Target, a CENP-V/GFA domain-containing protein from Agaricomycetes: MSCTSTSEIYRGGCYCGRISYAVTGKPILSAYCHCTQCQSIKAAVFSHTIHFPGSSFSWTHNAAMDVYHRKPGQDRYRCANCGTVVACYNTESNEWSVYGGQIERDEAGKIKHWELLKPTAHIFYDTRMLDVLDDLGKWDGYENSSNRIS

Starting nanobody: ELQLVESGGGLVQAGGSLTVSCAASGRTSSYSFMGWSRQAPGKERELVAGIYYGRTPNYADSVKGRFTISRDNAKNTLYLQMNSLKPEDTAMYYCAARAFVKSPGKYYDFSFYWGQGTQVTVSG

The predicted pose of the binder on its target:
Amino acid sequence: MSCTSTSEIYRGGCYCGRISYAVTGKPILSAYCHCTQCQSIKAAVFSHTIHFPGSSFSWTHNAAMDVYHRKPGQDRYRCANCGTVVACYNTESNEWSVYGGQIERDEAGKIKHWELLKPTAHIFYDTRMLDVLDDLGKWDGYENSSNRIS
Amino acid sequence: ELQLVESGGGLVQAGGSLTVSCAASGRTSSYSFMGWSRQAPGKERELVAGIYYGRTPNYADSVKGRFTISRDNAKNTLYLQMNSLKPEDTAMYYCAARAFVKSPGKYYDFSFYWGQGTQVTVSG
């Protein structure tokens, strides 16, 4: 796919379904993030983080949510029923983060619209918990704006 | 520490143009965001324009088609070209950035940095 249609809607949410959202447009970042914050907050080896401008994001189901207000200006949302961490909002840059494993799947269990949402790199790779042997670039910060490790 | 210094503000007549700039200095190698916010007296601060991850510009609806954000990586300088200015564009314009600072044992310190601001006044 050589370009992204602005009419595409990417849907995601928590495990139990009480929290859901829609995002539209082209991601401003899609990466496997190995930073220590992602590892700790999400209890994960690394996180597929997908970022969108604030105008691209809307909640579709408004069941009860827990919000963790992390300074500076970072709101982290999770489902009050199942505990799923679903999104992060950066109030100062008007930016939403969502997570690839929570995007709606097709009948084969694959993430819908993967070619549009797939990561372009591993970022913050120096704090990785394992070597990942795929063909994506590995960077010690953001892609194309830090040192490439491999 | 990242430091941001704005310049280029001034008085301009409605319909005119002005460019403000922001020089960034200090240790950082990676920006998740660089942009401009503005605040008029008695109003809340408004994000006007930003560049995400060094490449993706985004604009508030109130300035789309009139303002252009750009970055000169060699000079580590952010620009906002403001055309077709209106009196409601009068505000203090602040440069902002979110960047990581590499620390021992941590690869990020996603701090948000602000400049001191530069005044833009649109008369008429």

The nanobody's CDR2 loop sits against target strand residues I28, L29, H51 and E95. CDR1 reaches the target loop around Y142, while CDR3 meets loop residues F124 and D126 and helix residues T36 and E92. Numbering is sequential along each chain, not by an antibody scheme, and all edits are in the binder. Every structure and binding outcome here comes from computation, not measurement. Each mutant is built on the current lead, initially the starting nanobody.

S29Q, R98L and Y107I replace a serine grazing target S145, an arginine grazing Q74 and N90, and a tyrosine that hydrogen-bonds to D126 and touches T127. Do they improve complementarity with the target?

Prediction: No, binding worsens. The mutant cannot be placed reliably, but losing the tyrosine's hydrogen bond is a plausible cost.

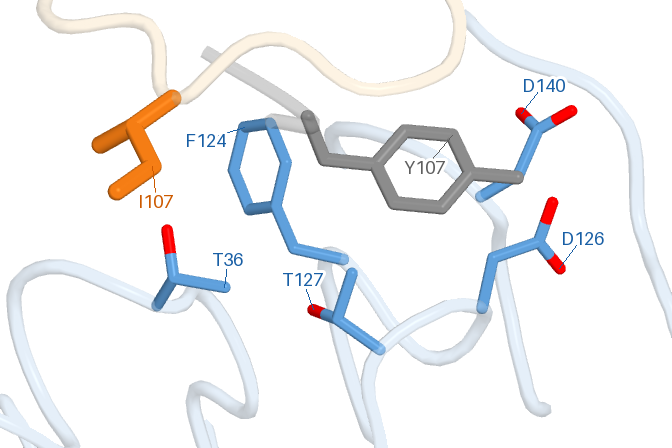
Y107I near target D126 and T127, with the old side chain gray, the new one orange and target residues blue. These views use one predicted model apiece and draw its polar contacts as dashes; the text goes by what most predictions agree on, which may be fewer bonds.

Y53K replaces a ring that lies against target I28, L29 and Y142 and hydrogen-bonds to H51 and E95; F112M replaces one against E92. Does this mutant bind more tightly than the current lead?

Prediction: No, far less tightly, and its position is uncertain. Flexible side chains probably substitute poorly for these flat rings.

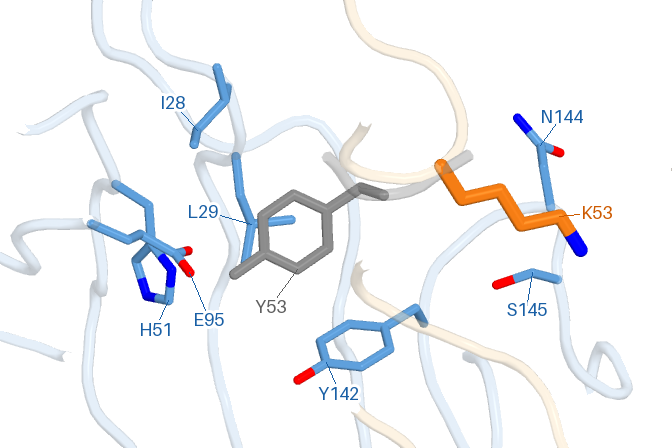
Y53K among target I28, L29, H51 and E95.

S32K, Y107D and Y108V alter residues touching target Y142, D126 and T127, and C35 and T36, respectively. Briefly: their effect on binding?

Prediction: They impair it greatly. No dependable structure emerges, though the new aspartate might repel target D126.

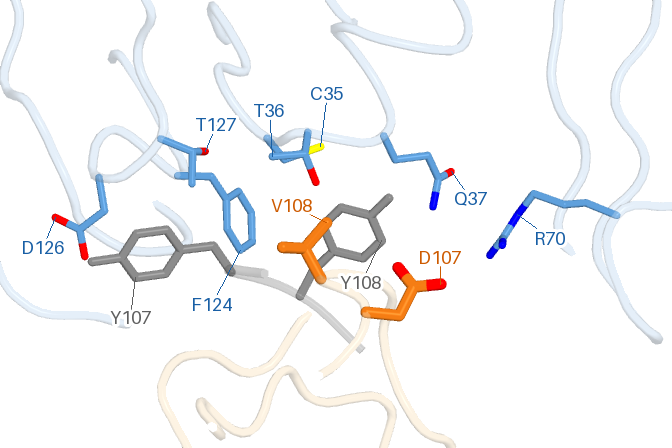
Y108V and Y107D near target C35, T36 and D126.

In CDR3, R98N changes a light contact with target Q74 and N90, G105H a glycine without a steady partner, and F112K the ring against E92. Does the fit improve?

Prediction: No, binding worsens sharply. Lysine could in principle pair with target E92, but without a credible complex the cause stays open.

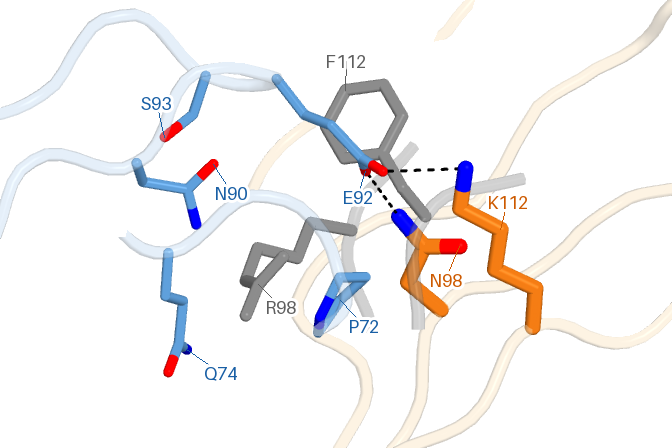
R98N and F112K near target Q74, N90 and E92.

S32Y enlarges the serine against target Y142, and N58M replaces an asparagine just brushing P53. Does this mutant hold the target more tightly?

Prediction: No, much less tightly. Its placement is unresolved; tyrosine may crowd the space beside target Y142.

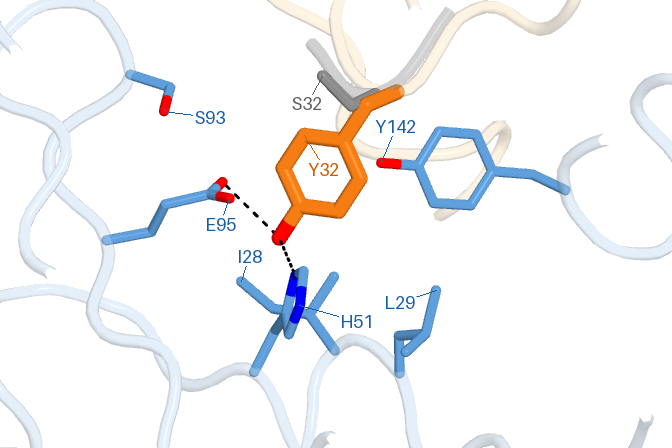
S32Y near target Y142, H51 and E95.

S32F, F33L and Y108V change side chains resting on target Y142, S93, and C35 and T36, respectively. What happens to binding?

Prediction: It is impaired, with no clear binding geometry. Two rings give way to smaller side chains, which may loosen packing, but no edit can be singled out.

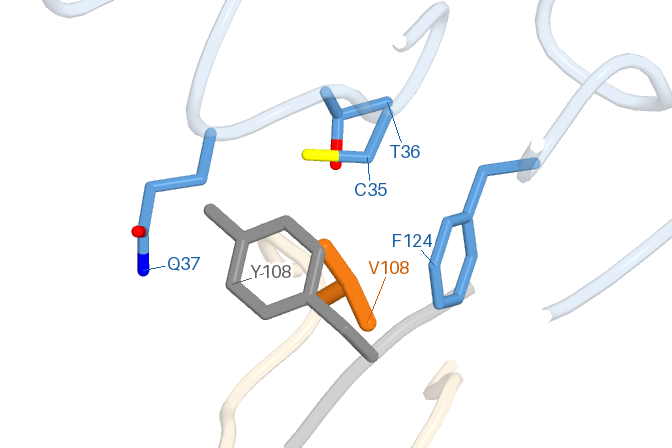
Y108V beside target C35 and T36.

Y52F edits a tyrosine hydrogen-bonded to the backbone of target S93 and N94, Y53N one bonded to H51 and E95, and Y107I one bonded to D126. Is complementarity improved?

Prediction: No, binding is far worse. The arrangement is uncertain, but removing all three hydroxyls probably sacrifices those bonds.

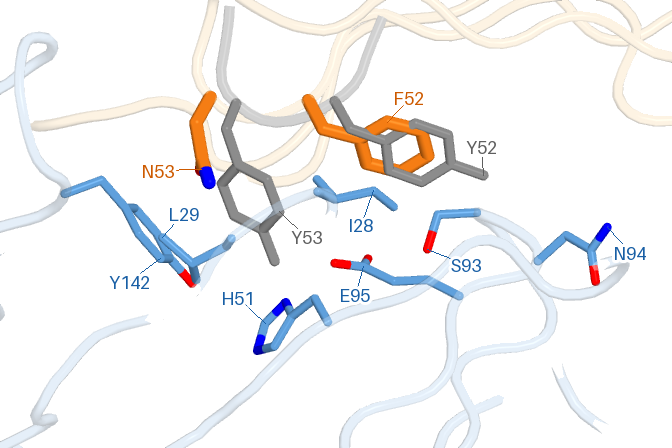
Y53N and Y52F near target H51, S93, N94 and E95.

In CDR1, S30V replaces a serine hydrogen-bonded to target S145 and the Y142 backbone, and F33L the ring on S93. Is binding tighter than in the current lead?

Prediction: No, far weaker, with no trustworthy placement. Valine's lack of a hydroxyl or leucine's different shape could be responsible.

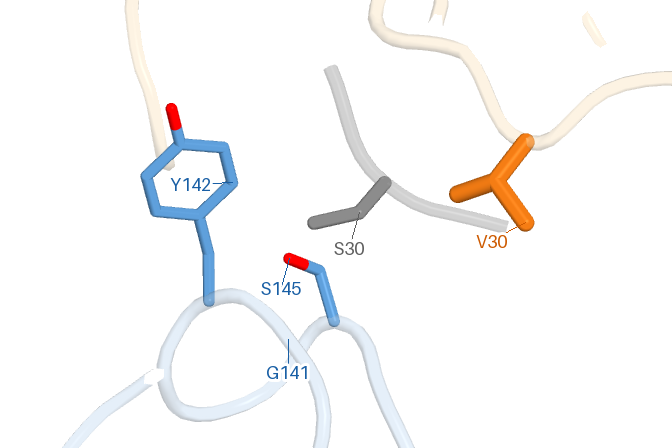
S30V near target Y142 and S145.

S32D puts an acid where serine touches target Y142, and T56F puts a ring where threonine touches I28. In short: their effect on binding?

Prediction: They improve it greatly, and this mutant becomes the current lead. Both positions keep their partners, and phenylalanine plausibly covers hydrophobic I28 better. Binder R98 gains a salt bridge to target E95 and a hydrogen bond to S93, and binder N58 settles against P53. Binder S30 loses its hydrogen bonds, so they appear dispensable here.

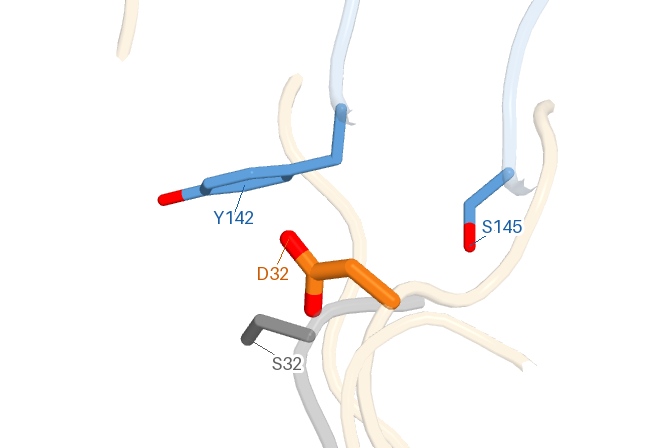
S32D beside target Y142 and S145.

F56T returns the residue on target I28 to threonine, while S111E adds charge at a CDR3 position with no stable contact. Do the surfaces match better?

Prediction: No, binding deteriorates severely. The complex is poorly defined, but reduced hydrophobic cover for I28 is a reasonable suspect.

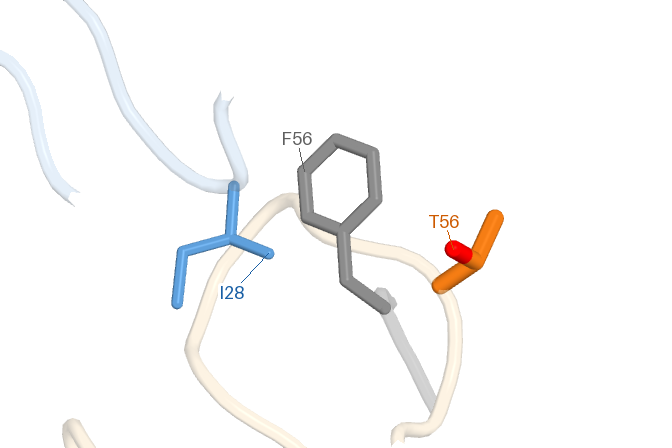
F56T beside target I28.

Y31L, F100L and F112L put leucines in place of rings that respectively skim target S145, rest on F124 and Y142, and meet E92. Does the mutant bind more tightly?

Prediction: No, far less tightly. No reliable arrangement is found; leucine may lack the broad face that one or more of these sites needs.

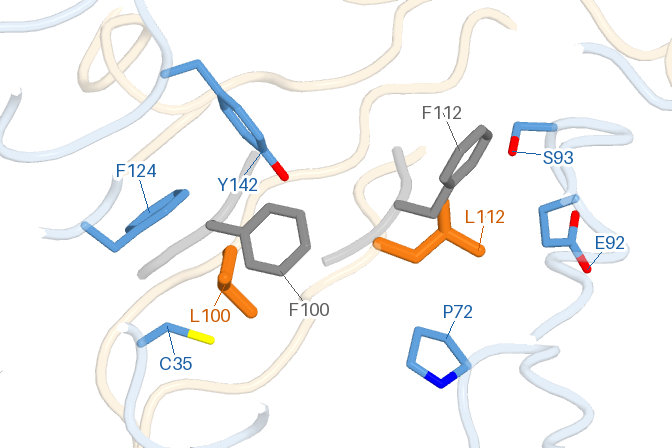
F100L and F112L near target F124, Y142 and E92.

N58L changes the residue against target P53, and D109E lengthens an acid salt-bridged to R70 and K71. Briefly: what of binding?

Prediction: Essentially no effect, so neither edit is kept. Binder L58 still touches P53, and E109 bridges only to K71. Packing shifts around binder F100 and F110, so gains and losses may cancel.

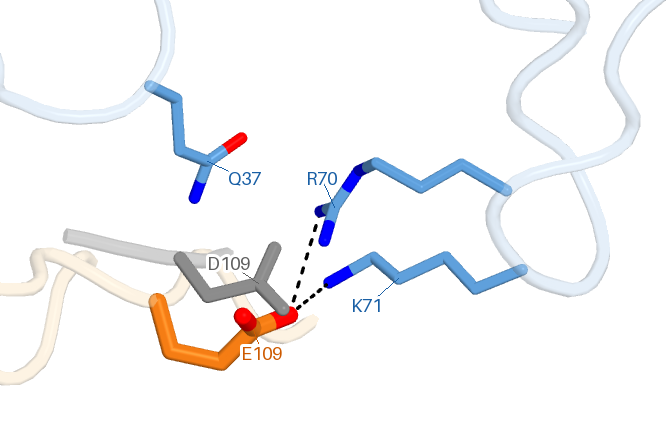
D109E near target R70 and K71.

Y53H alters the tyrosine bonded to target H51 and E95, N58V the residue on P53, and Y107P a ring now resting on T36. Do they improve complementarity?

Prediction: No, binding becomes much worse. Binder H53 still touches I28, L29 and Y142 but loses both hydrogen bonds, V58 leaves P53, and P107 only grazes T36 and Q37. Histidine probably cannot reach as far as tyrosine's hydroxyl, though all three edits may contribute.

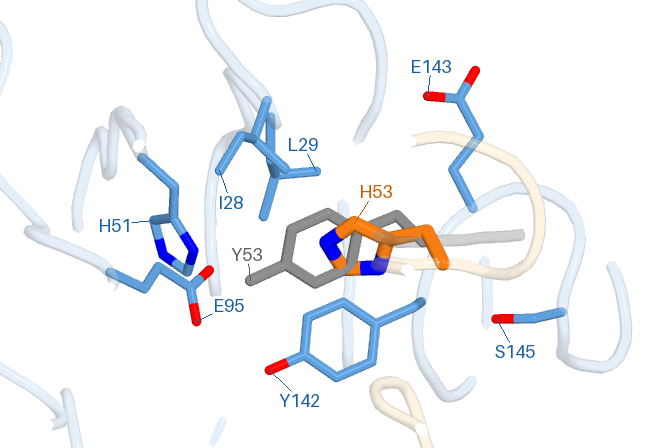
Y53H among target I28, H51, E95 and Y142.

F100Y adds a hydroxyl to the ring on target F124 and Y142, while S103T and S111E change residues lacking steady contacts. Does this mutant bind more tightly than the current lead?

Prediction: Yes, more tightly, and all three edits carry forward. Binder Y100 stays on F124, T103 remains free, and E111 brushes K71, perhaps drawn by its positive charge. Binder K102 gains contact with F124 and a hydrogen bond to the D140 backbone, and binder Y107 bonds to S40, so the benefit may be indirect. Tolerance of S111E here suggests that F56T drove the earlier loss.

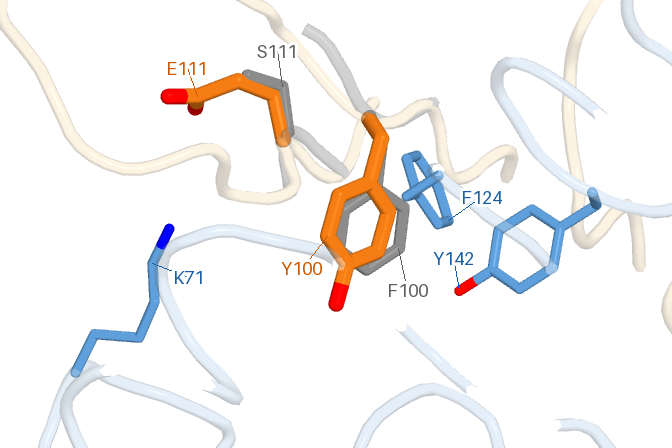
F100Y and S111E near target F124, Y142 and K71.

N58Y enlarges the residue on target P53, and F110Y adds a hydroxyl to a ring lying against K71 and Q74. Briefly: these edits and binding?

Prediction: They improve it, and both are kept. Binder Y58 hydrogen-bonds to target N94. Binder Y110 retains its packing and its backbone bond to K71 while adding hydrogen bonds to Q74 and N90. Both tyrosines seem to reach available polar partners, although their shares cannot be separated.

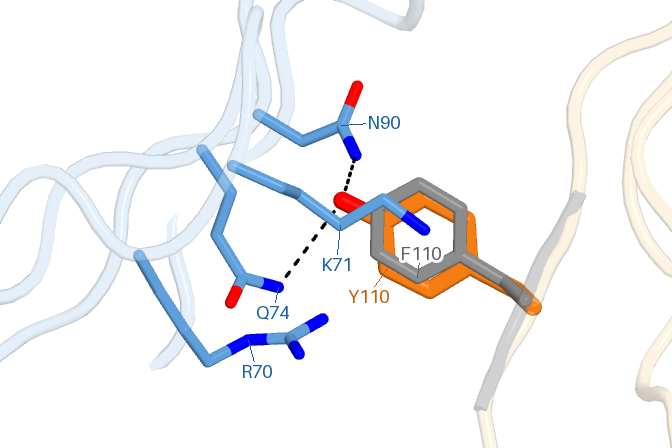
F110Y near target K71, Q74 and N90.

The best design overall, predicted to bind far better than the start, carries S32D, T56F, N58Y, F100Y, S103T, F110Y and S111E: ELQLVESGGGLVQAGGSLTVSCAASGRTSSYDFMGWSRQAPGKERELVAGIYYGRFPYYADSVKGRFTISRDNAKNTLYLQMNSLKPEDTAMYYCAARAYVKTPGKYYDYEFYWGQGTQVTVSG

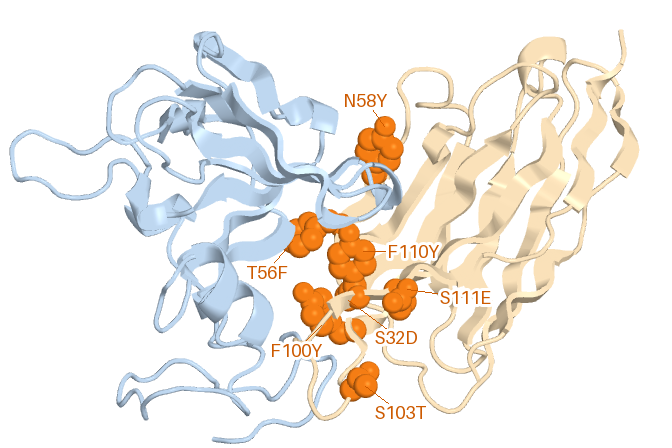
The final complex, with the target pale blue, the binder pale orange and side chains that differ from the start as orange spheres.

For this target, the predictions favor aromatic residues that combine packing with hydrogen bonding. In CDR2, that means Y52 bonding to the backbone of target S93 and N94, Y53 to H51 and E95, and Y58 to N94, alongside hydrophobic F56 on I28. In CDR3, it means Y107 and Y108 around target T36 and Q37 and Y110 reaching Q74 and N90, with rings at 100 and 112 against F124 and E92.

They also favor complementary charges: binder R98 with target E95, binder K102 with D126, and an acid at 109 facing R70 and K71. Compact aspartate is the preferred residue among those tried at binder position 32. The predictions argue against bulky residues there, against shortening Y53, and against removing rings at 33, 56, 100, 107, 108 or 112. Because every mutant combines edits, these preferences for individual positions remain inferences.